# Designing a nanobody against a dinitrogenase iron-molybdenum cofactor biosynthesis domain

The surface this nanobody covers is largely acidic: an exposed strand edge, a glutamate-rich helix and a short loop, with hydrophobic side chains between them. It belongs to a dinitrogenase iron-molybdenum cofactor biosynthesis domain-containing protein from Methanobacteriales.

Target sequence: MKIAVATSDQVNTDHFGRAKGFAIYQWDGDELEFVEYLPTNINPEEKHQWQKGLSILGDCEVIIAAQVGMKAKYGIKKANLKLVEEEGTVEEVLERFIKHEKFMSNL

Starting nanobody: QVQLVESGGGLVQAGGSLRLSCAASGRTSSLKAMGWFRQAQGKEREFVATISLRVGIRYYTNSVKGRFTISRDDATNTVYLQMNSLKPEDTAIYYCAAALQEIGPWSLQEPNFDYWGQGTQVTVSS

This is the structural model for those sequences.
């Protein structure tokens, strides 16, 4: 499972459409590995930048972002991607996500 | 007030495997990450792998991905580096390092690590 976290400073989650990039993680059900940081090359002064972010997330299954605009939510849903809206540090939001996924997998 | 002791270095033929260990002692409850750096002769010390101690996020330099695996044992405050498919360019002194701050891809440089071991030599013959 690949997880994309919207972040501009690689410390805190950021708004999906305005983040400077995505930190990509691989989750295998037990272990979590950082894969890469993918910059989006967005211009924060332009509208509709969320489409650039979504276009680079190829094989990701989960998107974590601090906030997501309504148009981006529809785009993510149409792409069959799981969206988690959560503020915090990248490590905090990943910790909560992994704990939730482990809990759900024990059913 | 943290001491790091590496072990497991040695001489191995190319394609072989070694497992490095790093035991942490002292005030280890404040540590946020542990990992490995290496220094080849005539080169600067470089990041190899690290693991965050809160979540267990693993970070690797690109040249070791798929060949090296970092792991930890919380009961003994020990991290391991399993090194498979070793190449002559992996020859270096391997240093254990530990950080008091949380690490990520932005913080995999020497100044972000607060404690260092004395190093263990790994030599890979062709």
């Amino acid at each position: 499972m690949k997880i994309a976290v919207a972040t501009s400073d690689q410390v805190n989650t950021d708004h999906f459409g305005r983040a400077k990039g995505f930190a990509i993680y691989q989750w295998d059900g037990d272990e979590l590995e950082f894969v890469e940081y993918l910059p989006t090359n967005i211009n924060p002064e332009e509208k509709h930048q969320w489409q650039k972010g979504l276009s680079i997330l190829g094989d990701c299954e989960v998107i974590i972002a601090a906030q997501v605009g309504m148009k981006a939510k529809y785009g993510i849903k149409k792409a069959n991607l799981k969206l988690v809206e959560e503020e915090g540090t990248v490590e905090e939001v990943l910790e909560r996500f992994i704990k939730h996924e482990k809990f759900m997998s024990n059913l | 007030q943290v001491q790091l002791v590496e072990s497991g270095g040695g001489l191995v033929q190319a394609g072989g495997s070694l497992r490095l260990s790093c035991a942490a002692s002292g005030r280890t409850s404040s540590l946020k990450a542990m990992g490995w750096f290496r220094q080849a002769q005539g080169k600067e010390r470089e990041f190899v792998a690290t693991i965050s101690l809160r979540v267990g996020i693993r970070y690797y330099t690109n040249s070791v991905k798929g060949r090296f695996t970092i792991s930890r044992d919380d009961a003994t405050n020990t991290v391991y580096l399993q090194m498979n498919s070793l190449k002559p360019e992996d020859t270096a002194i391997y240093y254990c390092a530990a950080a008091l701050q949380e690490i990520g891809p932005w913080s995999l440089q020497e100044p972000n690590f607060d404690y260092w071991g004395q190093g263990t030599q790994v030599t890979v013959s062709s």

All structures and binding effects here are predictions, and nothing has been measured. Numbering is sequential along each chain, with no antibody scheme. Each mutant is built on and compared with the running best, initially the starting nanobody.

## CDR2 and CDR3 around the strand edge

The first substitution is Arg58 to Ile in CDR2. The arginine forms a salt bridge with target Glu31, while its backbone hydrogen-bonds to the backbone of target Leu32 and Phe34. The mutant ranks far lower. Isoleucine keeps the backbone pairing and touches target Glu31 and Glu33, so the missing salt bridge is the likely cost.

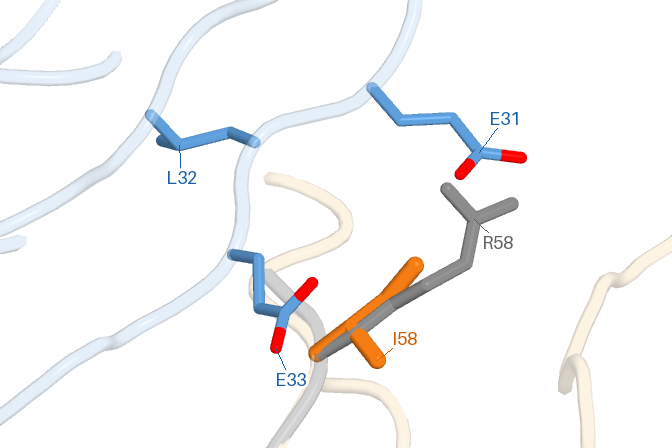
Arg58 to Ile, with the old side chain gray, the new one orange, and target Glu31, Leu32 and Glu33 blue. Throughout, dashed lines are the polar contacts of just the one model drawn; the text follows the consensus of the predictions, so the two can differ.

Next come Ser52 to His, Arg54 to Lys, Ile57 to Thr and Tyr59 to Leu together. In the same order, the old residues graze target Glu91, form a salt bridge with Glu95, rest against Tyr25, Leu32 and Glu91, and lie on Phe34. This is a far poorer predicted binder. It has no reliable modelled placement, so contacts cannot identify the cause.

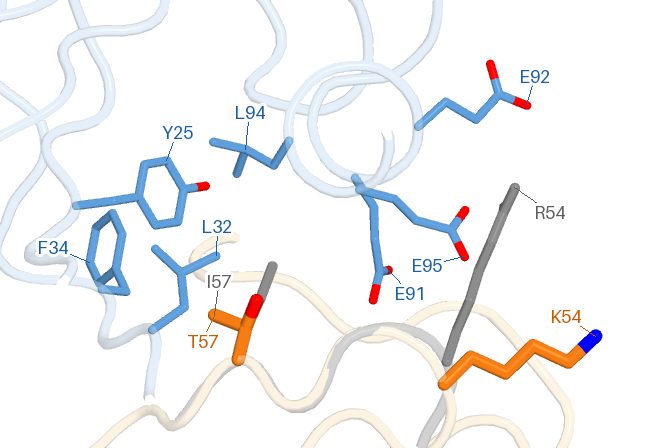
Ile57 to Thr and Arg54 to Lys, overlaid on the earlier pose near target Tyr25, Leu32, Glu91 and Glu95.

Another mutant combines Arg58 to Lys with Gln101 to Lys, Ile103 to Val and Pro105 to Asp in CDR3. Arg58 pairs with target Glu31, Gln101 has no lasting contact, Ile103 brushes target Glu91, and Pro105 sits on target Phe34. It ranks higher and becomes the running best. Lys58 keeps the salt bridge and backbone pairing and also reaches target Glu33. Asp105 stays on target Phe34, while Lys101 and Val103 make no stable contact. The lysine may help, but no substitution is isolated here.

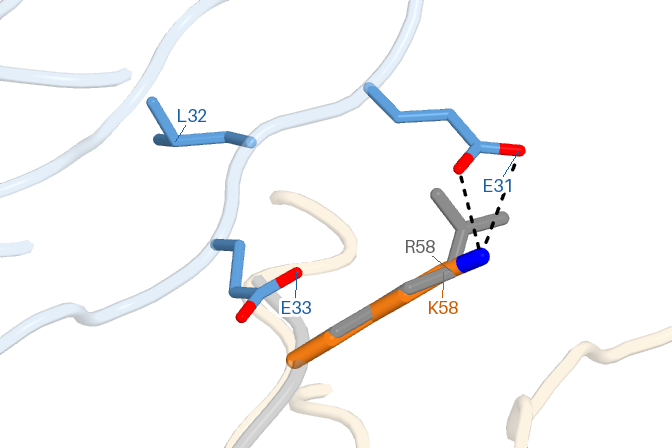
Arg58 to Lys beside target Glu31, Leu32 and Glu33.

Asp105 to Asn removes the charge resting against target Phe34. The ranking is essentially unchanged, and Asp105 stays. Asparagine keeps that contact and hydrogen-bonds to target Gln10, suggesting that a negative charge is not required here.

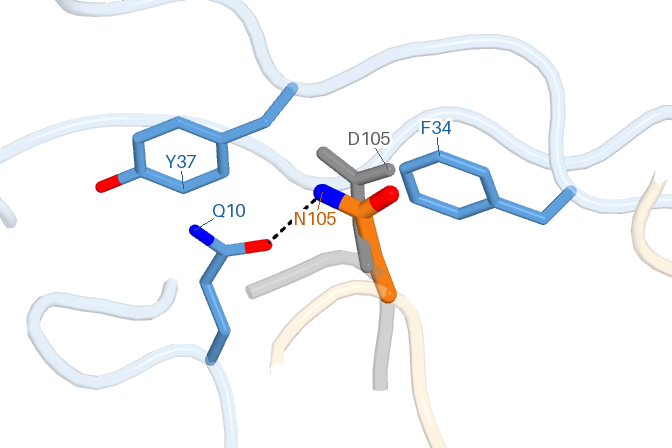
Asp105 to Asn near target Gln10, Phe34 and Tyr37.

## Between the strands and the helix

Ile57 to Phe enlarges the side chain lying against target Tyr25, Leu32 and Glu91. This is predicted to destabilize the complex greatly. No dependable pose emerges, but the ring is plausibly too bulky for the space.

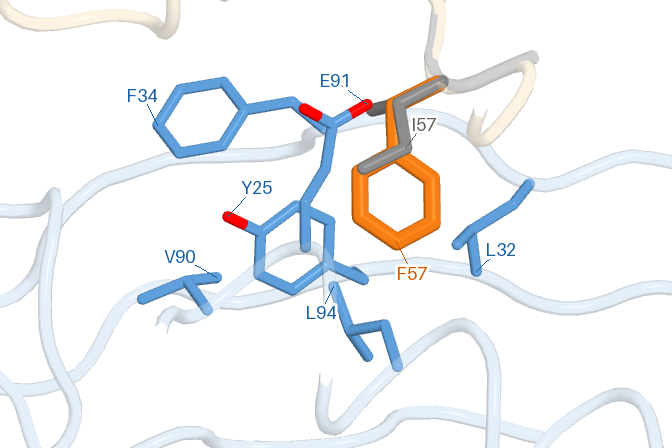
Ile57 to Phe, overlaid on the earlier pose among target Tyr25, Leu32, Phe34 and Leu94.

Ile57 to Asp offers the same target residues a carboxylate. It ranks far lower, again without a trustworthy placement. Burying a charge among hydrophobic groups and near target Glu91 is probably costly.

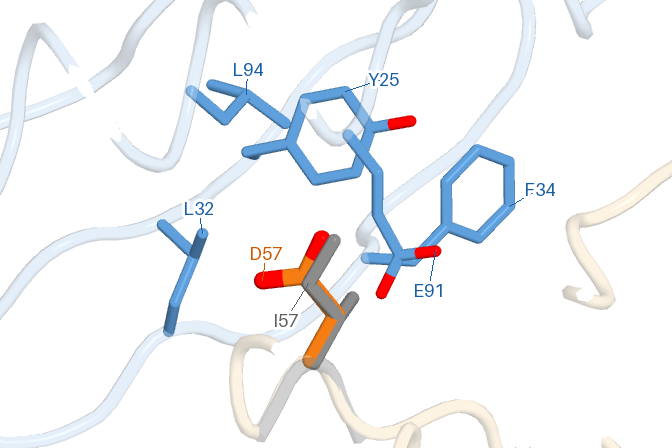
Ile57 to Asp, overlaid on the earlier pose among target Tyr25, Leu32 and Glu91.

Val55 to Leu, Gly56 to Thr, Lys58 to Arg and Glu102 to Val arrive together. Val55 touches target Glu91 and Glu95, Gly56 skims target Leu32, Lys58 meets target Glu31 and Glu33, and Glu102 lies against the like-charged target Glu91. The result is a much poorer predicted binder. Leu55 additionally reaches target Leu94, Arg58 keeps the salt bridge but leaves target Glu33, and Thr56 and Val102 make only glancing contact. These modest shifts do not explain so large a drop.

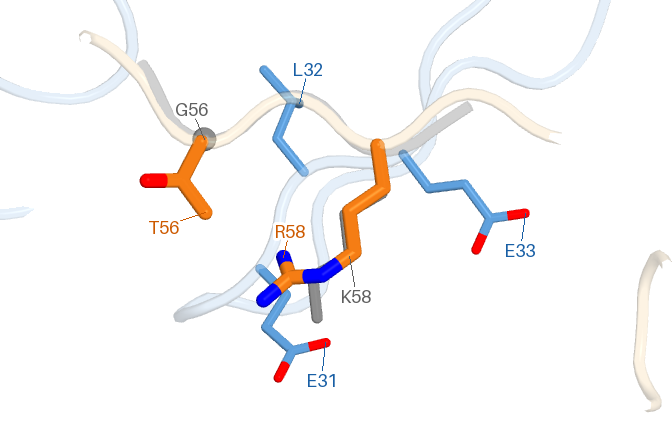
Lys58 to Arg and Gly56 to Thr along target Glu31, Leu32 and Glu33.

## The acidic helix

Val55 to Tyr puts a ring where valine meets target Glu91 and Glu95. The mutant ranks lower. Tyrosine also reaches target Glu92, but binder Ser52 loses the hydrogen bond to target Glu91 that it makes in the running best. The extra bulk may displace the loop.

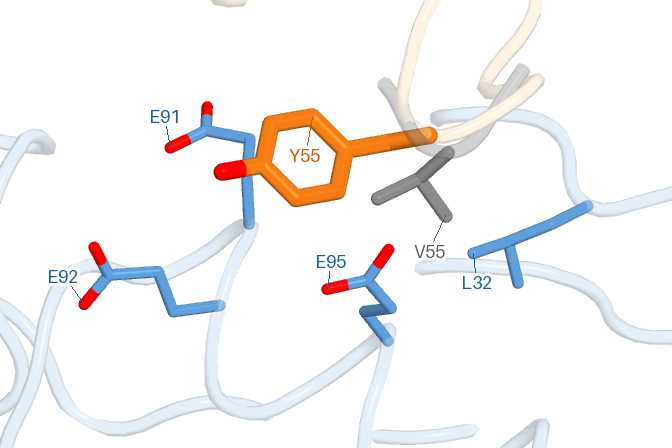
Val55 to Tyr near target Leu32, Glu91, Glu92 and Glu95.

Ser52 to Thr adds a methyl group to that hydrogen-bonding partner of target Glu91. It is predicted to stabilize the complex and is carried forward. Threonine keeps the bond and also nestles against the glutamate. New backbone hydrogen bonds link Arg54 with target Glu91 and Asp105 with target Gln10, and Val55 reaches target Leu32, although Ile57, Lys65 and Trp106 give up some contact. The branched side chain may settle CDR2 against the helix.

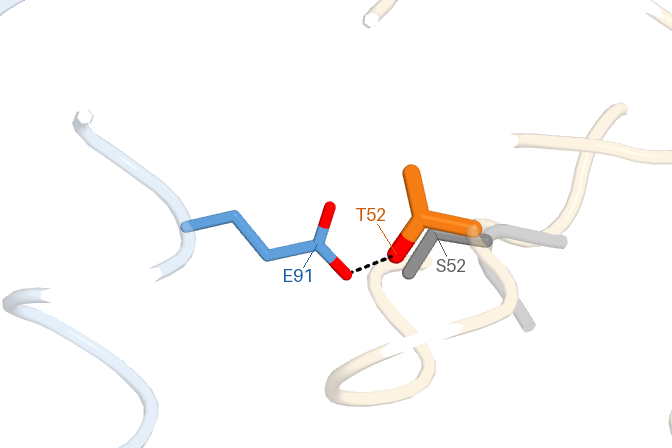
Ser52 to Thr beside target Glu91.

Arg54 to Asn replaces a residue that forms salt bridges with target Glu92 and Glu95 and a backbone hydrogen bond with Glu91. This gives a poorer predicted binder. Asparagine only hydrogen-bonds to target Glu95, and several contacts that came with Thr52 disappear. The helix appears to favor a long, positive side chain.

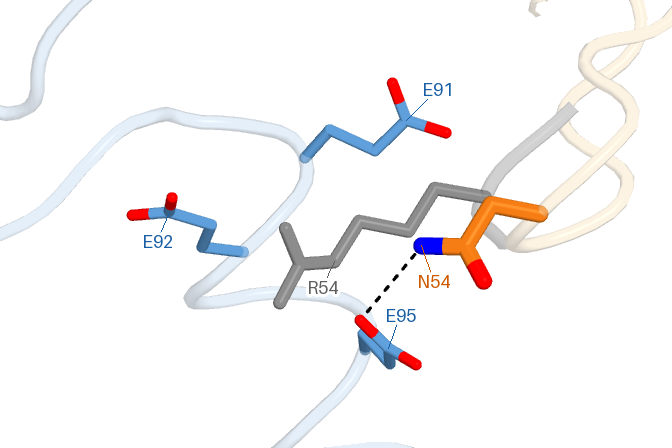
Arg54 to Asn facing target Glu91, Glu92 and Glu95.

## Around target Phe34

Tyr59 to Leu exchanges the ring lying on target Phe34 for an aliphatic group. The mutant ranks far lower. Leucine still touches Phe34, but Val55 leaves target Leu32 and Asp105 loses its backbone bond to target Gln10. A flat aromatic face may be what holds the wider interface in position.

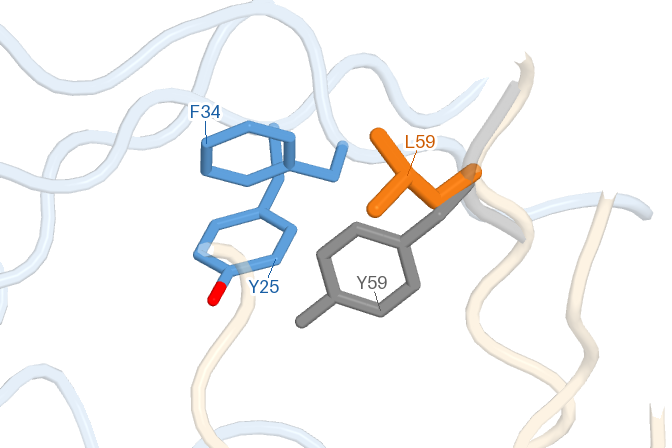
Tyr59 to Leu beside target Tyr25 and Phe34.

Tyr59 to His presents target Phe34 with a smaller, more polar ring. It is predicted to destabilize the complex, though less than leucine. The Phe34 contact persists, while Arg54 loses its backbone bond to target Glu91 and Val55 again leaves target Leu32. Histidine seems only a partial stand-in for the larger ring.

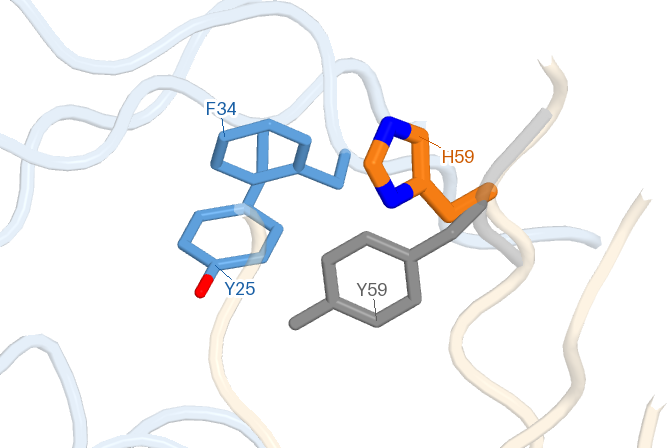
Tyr59 to His beside target Tyr25 and Phe34.

Ile57 to Val shortens the side chain now touching target Tyr25 and Leu32. It ranks about level, so Ile57 remains. Valine keeps both partners and adds target Phe34, with mixed gains and losses along the helix. A compact, branched hydrophobic residue apparently suffices.

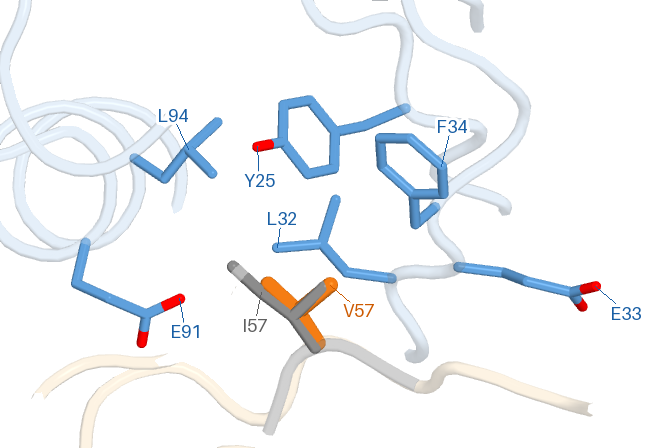
Ile57 to Val among target Tyr25, Leu32 and Phe34.

## The target's short loop and the helix

Trp106 to Asn changes a CDR3 residue that lies on target Asp9 and Gln10 and hydrogen-bonds to the Asp9 backbone. The mutant is a better predicted binder and becomes the running best. Asparagine preserves that bond and the Gln10 contact. Val55 and Ile57 now reach target Leu94, while Arg54 touches target Glu92 without a salt bridge. The smaller residue may let CDR2 seat more closely.

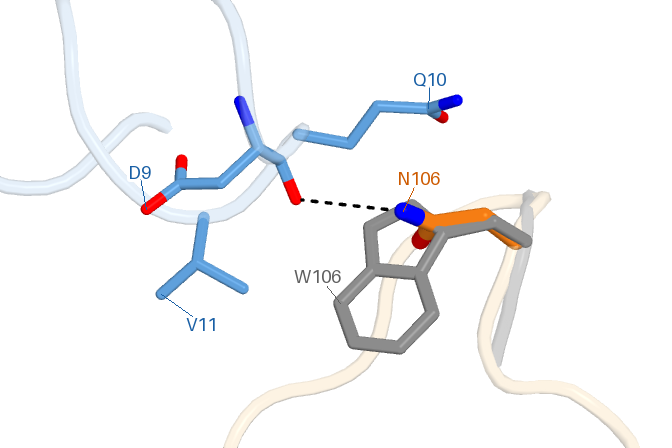
Trp106 to Asn near target Asp9, Gln10 and Val11.

Arg54 to His alters the residue spanning target Glu91, Glu92 and Glu95. It ranks lower. Histidine still touches Glu91 and Glu95, but a hydrogen bond replaces the Glu95 salt bridge, and Val55 leaves target Leu94. As with asparagine, reduced charge and reach are the likely causes.

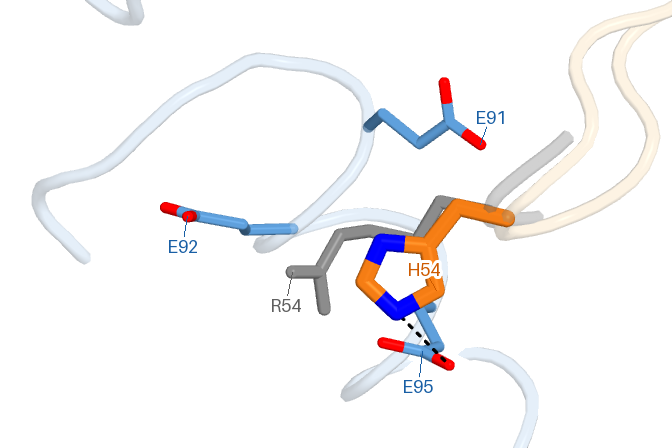
Arg54 to His facing target Glu91, Glu92 and Glu95.

Val55 to Ile is combined with Lys58 to Ile, Glu102 to Leu and Asn106 to Tyr. Beforehand, Val55 contacts target Leu32 and the helix, Lys58 pairs with target Glu31, Glu102 touches target Val11 and Thr89, and Asn106 bonds to target Asp9. The combination is predicted to destabilize the complex severely. Ile55 retains only target Glu91 and Glu95, Ile58 forms no salt bridge, and Leu102 and Tyr106 scarcely reach the target. Thr52 and Arg54 also lose their hydrogen bonds to target Glu91, though Asp105 gains one to target Tyr25. The lost polar contacts probably matter, but no single substitution can be blamed.

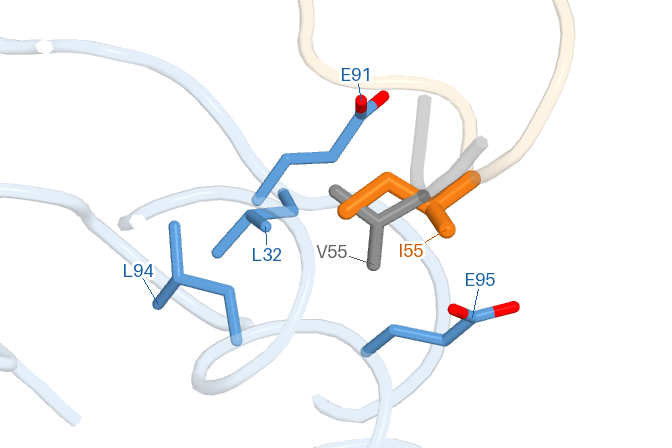
Val55 to Ile near target Leu32, Glu91, Leu94 and Glu95.

## What this target wants from a binder

The overall best is the mutant that introduces Asn106, which also carries Thr52, Lys58, Lys101, Val103 and Asp105. It is a far better predicted binder than the starting nanobody, with a confidently modelled interface.

Final sequence: QVQLVESGGGLVQAGGSLRLSCAASGRTSSLKAMGWFRQAQGKEREFVATITLRVGIKYYTNSVKGRFTISRDDATNTVYLQMNSLKPEDTAIYYCAAALKEVGDNSLQEPNFDYWGQGTQVTVSS

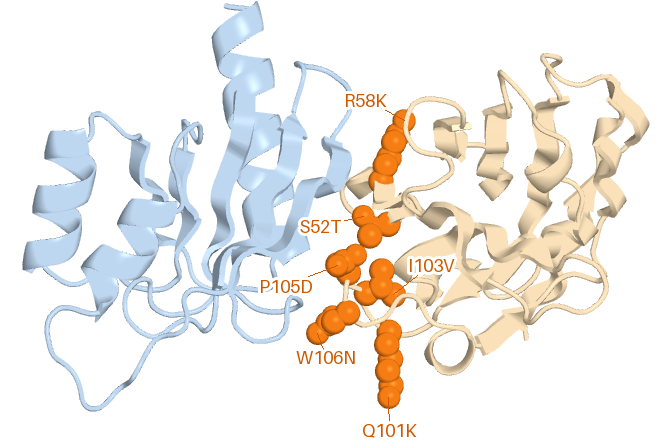
The final complex, with the target pale blue, the binder pale orange and the substituted side chains as orange spheres.

The predictions favor an interface carried by CDR2, with positive charges flanking a hydrophobic center. Binder Arg54 faces the acidic helix, while Lys58 pairs with target Glu31 and bonds through its backbone to the strand edge. Between them, the favored residues are valine at 55 and isoleucine or valine at 57. Tyrosine at 59 suits target Phe34, and threonine at 52 suits target Glu91. In CDR3, position 105 accepts aspartate or asparagine, and 106 does best with asparagine, a small hydrogen-bond donor.

The predictions disfavor removing the positive charge at 54 or 58, placing an aromatic ring at 55 or 57, putting an acid at 57, and replacing Tyr59 with leucine or histidine. Hydrophobic replacements for Glu102 appear only in combinations that rank far lower, so the value of removing its charge near target Glu91 remains unresolved.